Designing an antibody Fv against a Streptomyces DUF3303 protein

A glutamate on a helix, ringed by antibody side chains, is the landmark of this site. It belongs to the target, a DUF3303 domain-containing protein from an unclassified Streptomyces, of which the sequence here may be one domain. Every structure and binding effect below is a prediction from computer-built interfaces, not a measurement.

Target: MRTLMTVQIDSAAGSRAVESGAMQQTLEHLVQQIEPEAAFFSPVDGLRTAFFLFDLKDPSDLPRLVEPAFRDFNARVHLTPAMNLDDLRAGMQKLGKA

Starting Fv: VH: QVQLVQSGAEVKKPGASVKVSCKASGYIAHLYKIHWVRQAPGQGLEYMGWIIASSGRKNYAQKFQGRVTMTRDTSISTVYMEVRRLRSDDTAVYYCATILRTSSVWGQGTLVTVSS VL: DIVMTQSPSSLSASVGDRVTITCRASQNIDDYLHWYQHEPGKAPKLLIYAADNLKGGVTSRFSGSGSGTDFTLTISTLQPEDFATYYCLQRKSDIFTFGGGTKVDIK

Predicted starting complex, target first:
């Protein structure tokens, strides 16, 4: 299922990770585990924030996917179902019985 | 989101080395594994190994350990694959690729011809 | 390395035929299997990801099935543009492995 993960990195943990070089290592590890189709990085609410769009096959994968963010970034993690434009079109056809 | 552009075709003699480049463009390409795959004439696809441009972490398929070296230059978002002590059976098209759960992106391929 | 045994190595079929290609893994790979189409002079094209998911933009004539060790690619109604070689790829281990390929010739 296409899923949007938002990782809001704790300000102090993020600053330590930037200074030490651990930011790059942890982001690389997250990307390797998540295999996102798209990723974006922007400050949100004053916090360094990563956005990963990916395919979540099974809820039992969540501990593996999110733990590095909790452990290394003391992060707040949000997960929500997401649609690309094709998904939205297919959903609208189902509503219209097209 | 990722595009891979490879260096041009090469002709080499047995015993020489060849170094193929793969320039990755796109937002997070430097964090992905860049895989190397080759195809000799009349043969199937053969997996060689991978490298991550950002960290330089890499791994080689067992057949290629000892003769293949993968490196990177982070300043130009480029990875390299070098084959040493070339033999005629190293003649192949060499590809770089990203290979993810829901997608793959391939370079255009680089023909390496090894002939005396 | 995980060995991928693909069969048949080649086949000839008529337009409209149903074609079935199989891959067997030497150990459990769950659903970590991709199917590729490869035409001479082009890069491989992803058809099916994670064993049974049709890649966006790929014709629904292609389908995949299986999990664990036994996997199948099916072309429901063979068309002239399906002349190509097909490969399975396991992505379970750190070092990936291709099957030997299946060349499909159209009569």
């Amino acid at each position: 299922m296409r899923t949007l993960m938002t990782v809001q990195i704790d300000s102090a943990a993020g600053s330590r990770a930037v200074e030490s070089g651990a930011m790059q290592q942890t982001l690389e590890h997250l990307v390797q585990q998540i295999e996102p189709e798209a990723a974006f990085f922007s400050p949100v609410d004053g916090l360094r924030t990563a956005f990963f769009l990916f395919d979540l096959k099974d809820p039992s994968d969540l501990p593996r996917l999110v733990e590095p963010a909790f452990r290394d970034f003391n992060a707040r993690v949000h997960l929500t179902p997401a649609m690309n434009l094709d998904d939205l079109r297919a959903g609208m056809q189902k509503l219209g019985k097209a | 989101q990722v595009q891979l552009v490879q260096s041009g075709a090469e002709v080499k003699k047995p015993g020489a080395s060849v170094k193929v480049s793969c320039k990755a463009s796109g937002y997070i390409a430097h964090l992905y594994k860049i895989h190397w795959v080759r195809q000799a004439p009349g043969q199937g696809l053969e997996y060689m190994g991978w490298i991550i441009a950002s960290s330089g972490r890499k791994n080689y398929a067992q057949k290629f350990q000892g003769r293949v070296t993968m490196t990177r230059d982070t300043s130009i978002s480029t990875v390299y694959m070098e084959v040493r002590r070339l033999r005629s059976d190293d003649t192949a098209v060499y590809y770089c690729a990203t290979i993810l759960r829901t997608s793959s992106v391939w370079g255009q391929g680089t023909l390496v011809t090894v002939s005396s | 390395d995980i060995v991928m045994t693909q069969s048949p190595s080649s086949l000839s079929a008529s337009v409209g035929d149903r074609v079935t290609i199989t891959c067997r893994a030497s150990q459990n790979i769950d659903d970590y299997l991709h199917w590729y189409q490869h035409e001479p002079g082009k890069a491989p094209k992803l058809l099916i990801y994670a064993a049974d998911n049709l890649k966006g933009g790929v014709t629904s004539r292609f389908s995949g099935s299986g999990s664990g060790t036994d996997f199948t690619l099916t072309i429901s109604t063979l068309q002239p543009e399906d002349f190509a070689t097909y490969y399975c790829l396991q992505r379970k281990s750190d070092i990936f492995t291709f099957g030997g390929g299946t060349k499909v010739d159209i009569k």

The glutamate is target Glu28, and the site extends from its helix across neighbouring loops and strands. Binder residues are labelled heavy or light and numbered sequentially along each chain. Each step makes one or more swaps in the incumbent, the best design so far, and is compared with it.

Step 1. Heavy Lys58Ile replaces a CDR-H2 lysine that has no lasting contact with the target. The variant is predicted to engage the target about as strongly as the incumbent, which stays. Isoleucine finds no partner either, so the lost charge seems to matter little here.

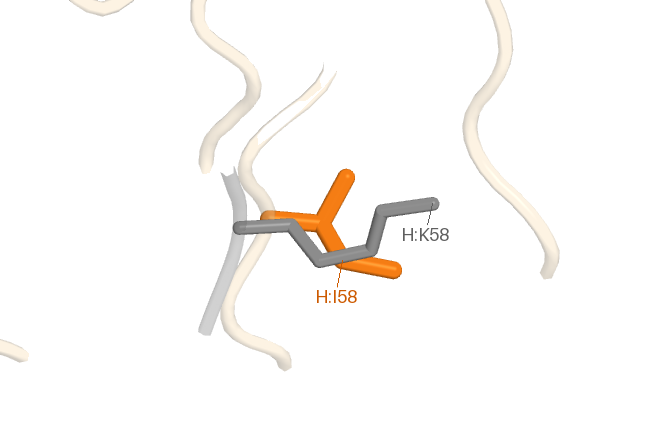
Heavy Lys58Ile has no target residue near enough to draw; close-ups show old side chains in gray, new ones in orange and target residues in blue. Throughout, dashed lines are the polar contacts of just the one model drawn; the text follows the consensus of the predictions, so the two can differ.

Step 2. Light Asp31Ser changes a CDR-L1 aspartate that rests against target Lys57 and forms a salt bridge with it. The computed consequence for complex formation is a large loss, and the swap is dropped. Serine, short and neutral, makes no steady contact, which suggests that this charge pair is an important anchor.

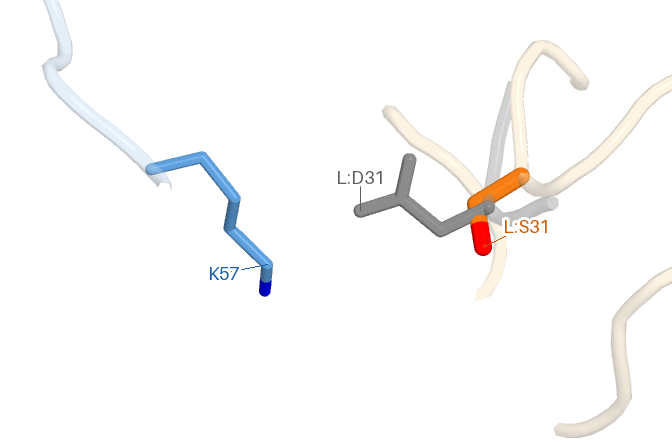
Light Asp31Ser is shown with target Lys57.

Step 3. Heavy Lys33Leu and heavy Thr102Val come together. The CDR-H1 lysine lies against target Gln32, and the CDR-H3 threonine against target Asp55. Once both are in the sequence, affinity is expected to be much lower, so neither is kept. The variant has no reliable pose. Greasy side chains may suit these polar partners poorly, but the effects cannot be separated.

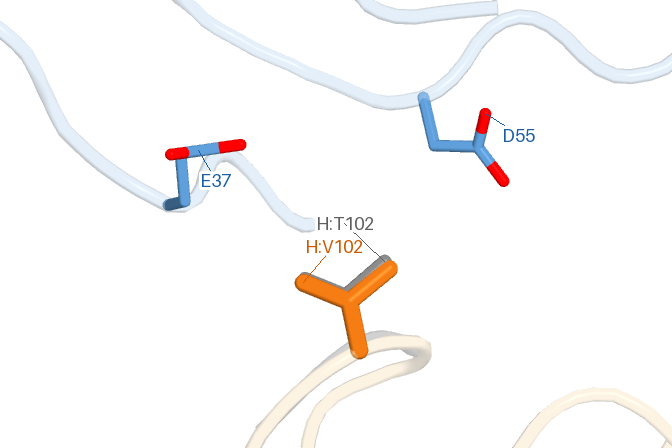
Heavy Thr102Val is shown near target Glu37 and Asp55, with the variant laid onto the earlier design's pose.

Step 4. Heavy Tyr32Phe and heavy Ser55Ala each remove a hydroxyl. The CDR-H1 tyrosine touches target Val31 and hydrogen-bonds to the backbone of target Pro36, while the CDR-H2 serine hydrogen-bonds to target Glu28. Predicted binding goes down, and the incumbent stands. Phenylalanine sits against Val31 and Pro36 without the bond, alanine only grazes target Gln24 and Glu28, and heavy Ser54 also loses its bond to Glu28. The missing hydrogen bonds probably explain the decline, though either swap could be responsible.

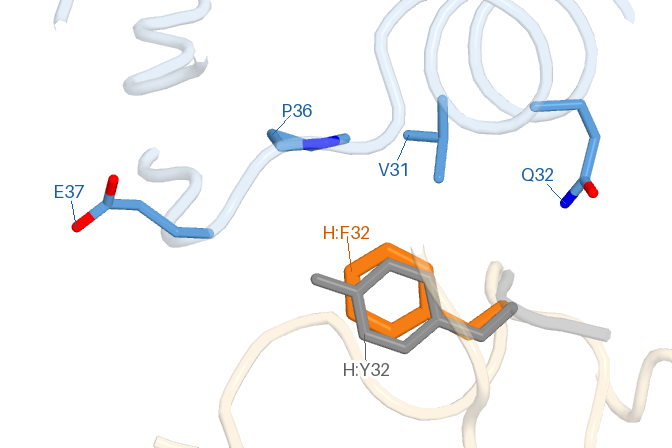
Heavy Tyr32Phe is shown with target Val31, Gln32, Pro36 and Glu37.

Step 5. Heavy Ser54Asn alters a CDR-H2 serine that touches target Gln24 and hydrogen-bonds to target Glu28. Modelled binding to the target improves, and this variant becomes the incumbent. Asparagine keeps the bond to Glu28, while heavy Ser55 adds a backbone hydrogen bond to Glu28 and heavy His30 gains a hydrogen bond to Gln24. The longer amide may let the loops settle more favourably against the helix.

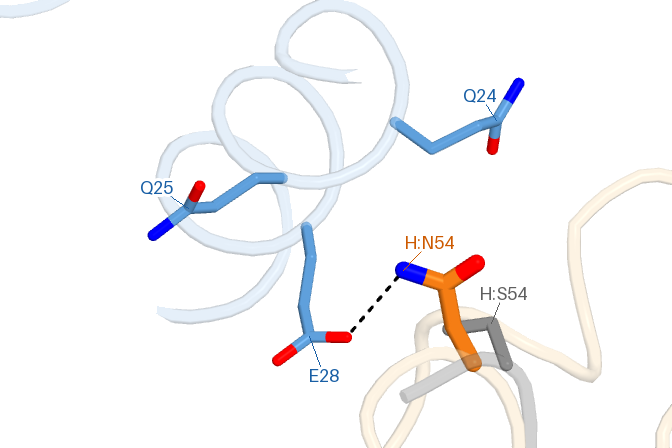
Heavy Ser54Asn is shown with target Gln24, Gln25 and Glu28.

Step 6. Heavy Leu31Pro replaces a CDR-H1 leucine that nestles against target Leu27, Glu28 and Val31 and makes a backbone hydrogen bond to target Gln32. In silico, affinity falls far below the incumbent's, and leucine stays. No dependable pose emerges. Proline has less reach and restricts the backbone, so it could spoil both the packing and the loop's shape.

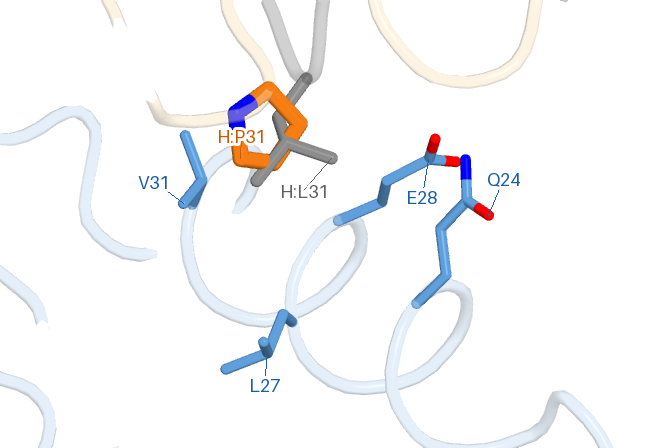
Heavy Leu31Pro is shown with target Gln24, Leu27, Glu28 and Val31.

Step 7. Heavy Tyr27Asn is paired with heavy Arg57Lys. The CDR-H1 tyrosine lies on target Phe40 and Phe41, and the CDR-H2 arginine forms a salt bridge with target Glu28. The variant is predicted to engage the target more strongly, and both swaps are carried forward. Asparagine hydrogen-bonds to the backbone of target Ala39, and lysine preserves the salt bridge. Meanwhile, heavy His30 loses its bond to target Gln24, heavy Leu31 leaves target Leu27, and heavy Arg101 sits near the like-charged target Lys57. The new bond to the strand may outweigh these costs, but neither swap is tested alone.

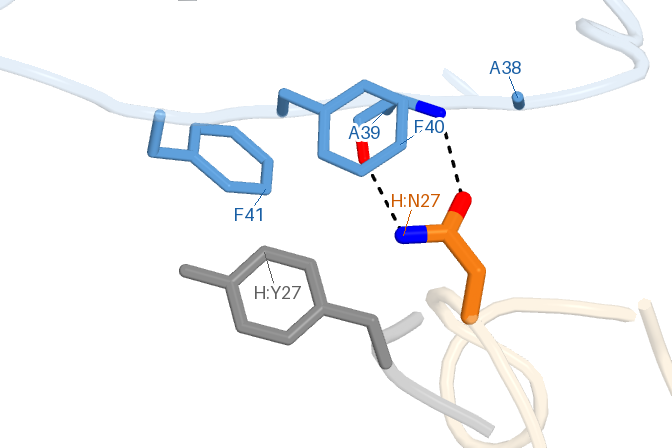
Heavy Tyr27Asn is shown with target Ala38, Ala39, Phe40 and Phe41.

Step 8. Heavy Leu100Gly and heavy Ser103Ile both fall in CDR-H3. The leucine only brushes target Glu35 and Pro36, and the serine has no steady partner. The computed effect on complex formation is a large loss, so both are discarded. Isoleucine touches Glu35 and makes a backbone hydrogen bond to it, but the pose shifts. Heavy Arg101 loses its salt bridge to target Asp55, and heavy Leu31 and Ile52 lose packing against the helix. The new contacts apparently cannot compensate.

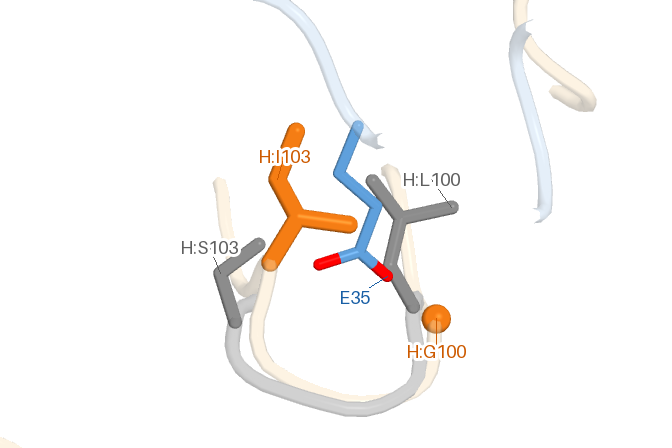
Heavy Leu100Gly and Ser103Ile are shown near target Glu35, with the old binder laid onto the new pose.

Step 9. Heavy Leu100Gly now comes alone, removing the side chain that skims target Glu35 and Pro36. With it in the sequence, affinity is expected to be much lower, and the incumbent remains. The pose shifts again, and heavy Ile28, Leu31 and Ile52 lose their respective contacts with target Val31, Glu28 and Gln32. This swap is enough to account for the previous loss. Leucine's own faint contacts do not explain the effect; it may brace CDR-H3 in a way that flexible glycine cannot.

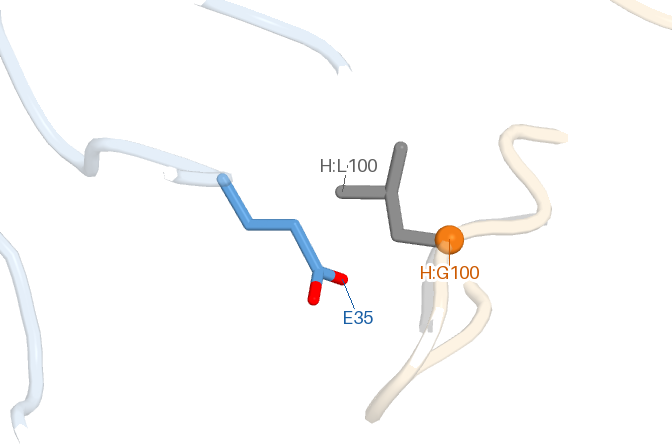
Heavy Leu100Gly is shown near target Glu35, with the old binder laid onto the new pose.

Step 10. Heavy Tyr32Arg is combined with heavy Ser103Ile. The tyrosine touches target Val31 and bonds to the backbone of target Pro36, while the serine makes no regular contact. Predicted binding stays about level, and neither swap is adopted. Arginine hydrogen-bonds to the backbone of target Pro36 and Glu37, and isoleucine leans on Glu37, with no evident net benefit.

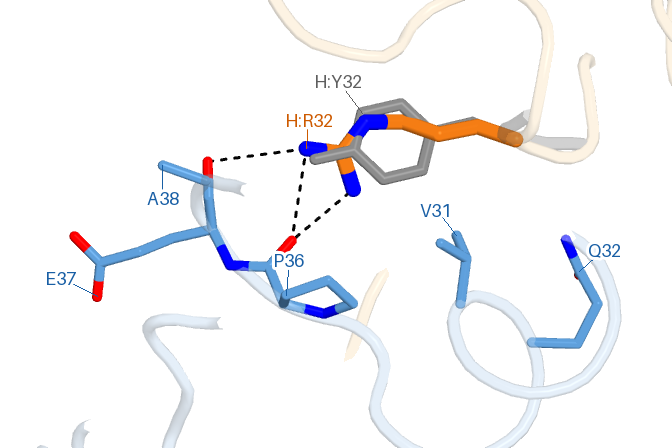
Heavy Tyr32Arg is shown with target Val31, Gln32, Pro36, Glu37 and Ala38.

Step 11. Heavy Tyr32Arg is tried by itself, replacing the ring that meets target Val31 and Pro36. Modelled binding persists essentially unchanged, so tyrosine stays. Arginine again bonds to the backbone of target Pro36 and Glu37, perhaps offsetting the lost packing on Val31. Together with step 4, this hints that the position favours a hydrogen-bond donor. It also implies that heavy Ser103Ile contributes little in step 10.

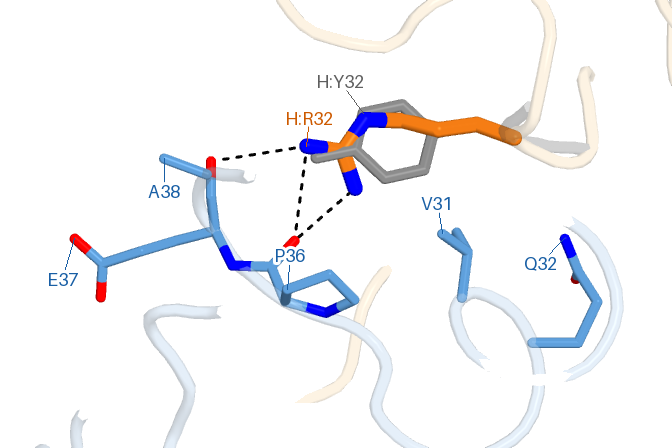
Heavy Tyr32Arg is shown beside target Val31, Pro36 and Glu37.

Step 12. Heavy Tyr32Arg joins heavy Leu100Gly, changing the tyrosine at target Val31 and Pro36 and the leucine beside target Glu35. In silico, affinity declines sharply, and the pair is set aside. In a shifted pose, arginine touches Val31 and bonds to target Gln32 instead of the Pro36 backbone, while heavy Arg101 loses its salt bridge to target Asp55. Glycine is the likely cause, since it does similar damage alone.

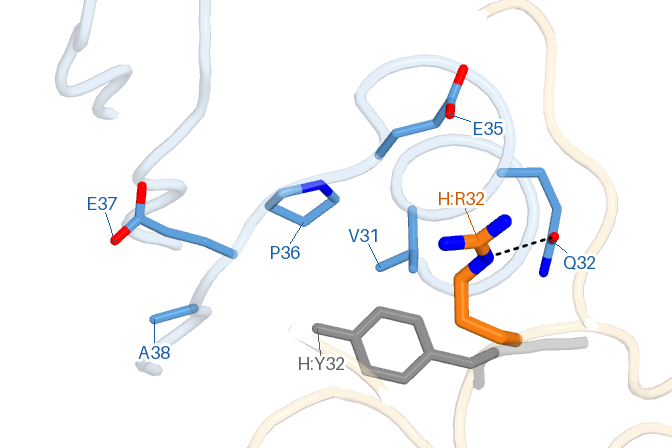
Heavy Tyr32Arg is shown with target Val31, Gln32, Glu35 and Pro36.

Step 13. Heavy Asn54Asp and heavy Thr102Lys each introduce a charge. The asparagine hydrogen-bonds to target Glu28, and the threonine rests on target Asp55. The variant is predicted to engage the target far less strongly, and the incumbent holds. Aspartate bonds to target Gln24 but sits near the negative Glu28, lysine forms a salt bridge with target Asp61, and packing on the helix is lost. Repulsion from Glu28 is a plausible cause, though the lysine may share the blame.

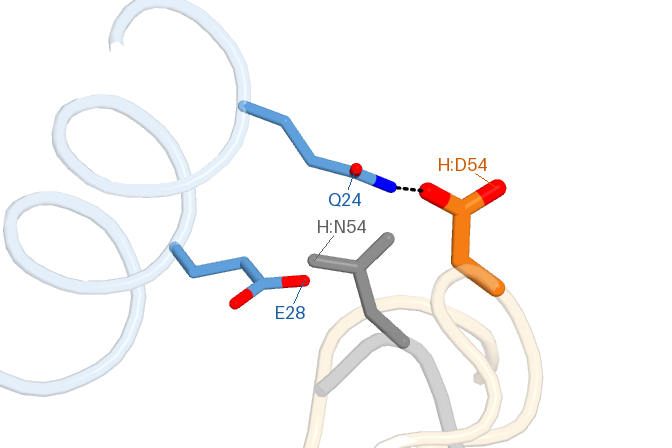
Heavy Asn54Asp is shown with target Gln24 and Glu28.

Step 14. Heavy Ile28Phe enlarges a CDR-H1 side chain that touches target Val31 and Ala39. The computed result for complex formation is a gain, making this variant the incumbent. The ring lies against target Ala39, Phe40, Phe41 and Phe52. Heavy His30 regains its bond to target Gln24, heavy Leu31 returns to target Leu27, and heavy Tyr32 packs against target Pro36. Phenylalanine probably covers this aromatic patch more fully and helps seat the whole loop.

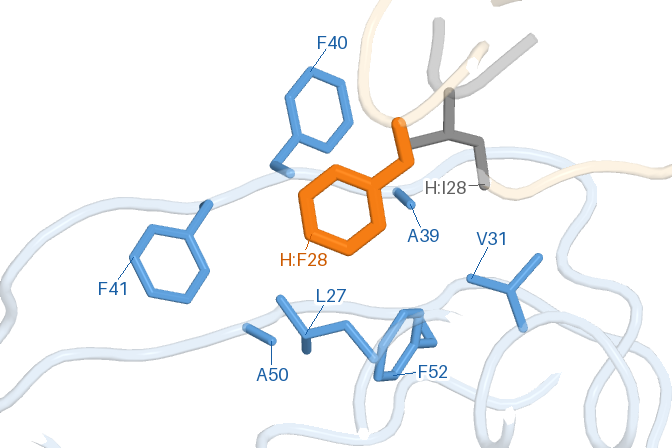
Heavy Ile28Phe is shown with target Val31, Ala39, Phe40, Phe41 and Phe52.

Step 15. Heavy His30Asn accompanies heavy Arg101Tyr. The CDR-H1 histidine hydrogen-bonds to target Gln24. The CDR-H3 arginine forms a salt bridge with target Asp55, touches target Lys57 and makes a backbone hydrogen bond to target Glu35. With both swaps present, affinity is expected to be much lower, and neither is retained. The variant has no trustworthy pose. Tyrosine cannot supply the salt bridge, a likely cost, but the histidine swap may also matter.

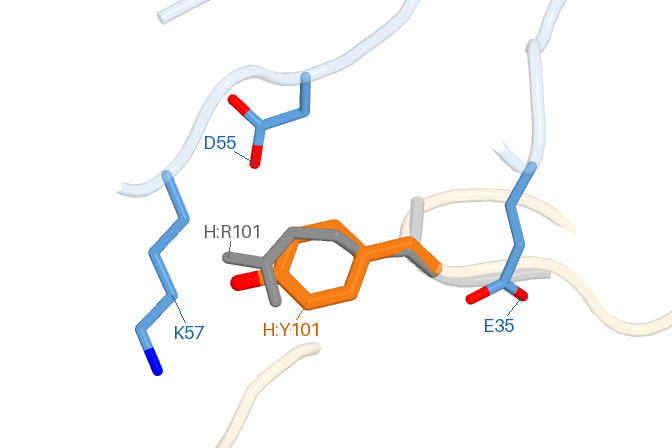
Heavy Arg101Tyr is shown near target Glu35, Asp55 and Lys57, with the variant laid onto the earlier design's pose.

The best design overall comes from step 14 and carries heavy Tyr27Asn, Ile28Phe, Ser54Asn and Arg57Lys. Its interface is confidently modelled, and it is predicted to bind far better than the starting Fv.

Final Fv: VH: QVQLVQSGAEVKKPGASVKVSCKASGNFAHLYKIHWVRQAPGQGLEYMGWIIANSGKKNYAQKFQGRVTMTRDTSISTVYMEVRRLRSDDTAVYYCATILRTSSVWGQGTLVTVSS VL: DIVMTQSPSSLSASVGDRVTITCRASQNIDDYLHWYQHEPGKAPKLLIYAADNLKGGVTSRFSGSGSGTDFTLTISTLQPEDFATYYCLQRKSDIFTFGGGTKVDIK

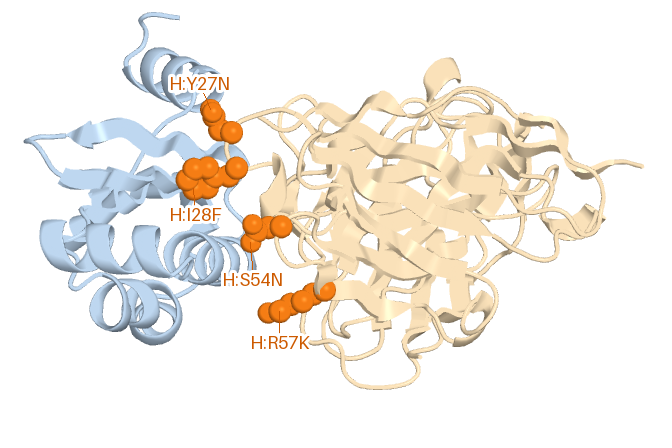
The final complex shows the target in pale blue, the binder in pale orange and the side chains that differ from the start as orange spheres.

For this target, the predictions favour a CDR-H1 that spans helix and strands: phenylalanine at heavy 28 for the aromatic patch, leucine at heavy 31 against the helix, and a donor such as tyrosine or arginine at heavy 32 for the target Pro36 backbone. Around target Glu28, they favour neutral donors at heavy 54 and 55, with asparagine preferred at 54, and a positive charge at heavy 57. Asparagine at heavy 27 fits the strand backbone, though its benefit is seen only alongside lysine at heavy 57.

The other side of the site calls for complementary charges. Light Asp31 meets target Lys57, heavy Arg101 meets target Asp55, and light Arg91, never varied, meets target Glu35. The first pair has the clearest support.

The predictions argue against removing that light-chain aspartate, or placing proline at heavy 31 or glycine at heavy 100. From paired swaps only, they also caution against an acid beside target Glu28, losing the hydroxyls at heavy 32 and 55, making heavy 33 and 102 hydrophobic, or replacing heavy His30 and Arg101.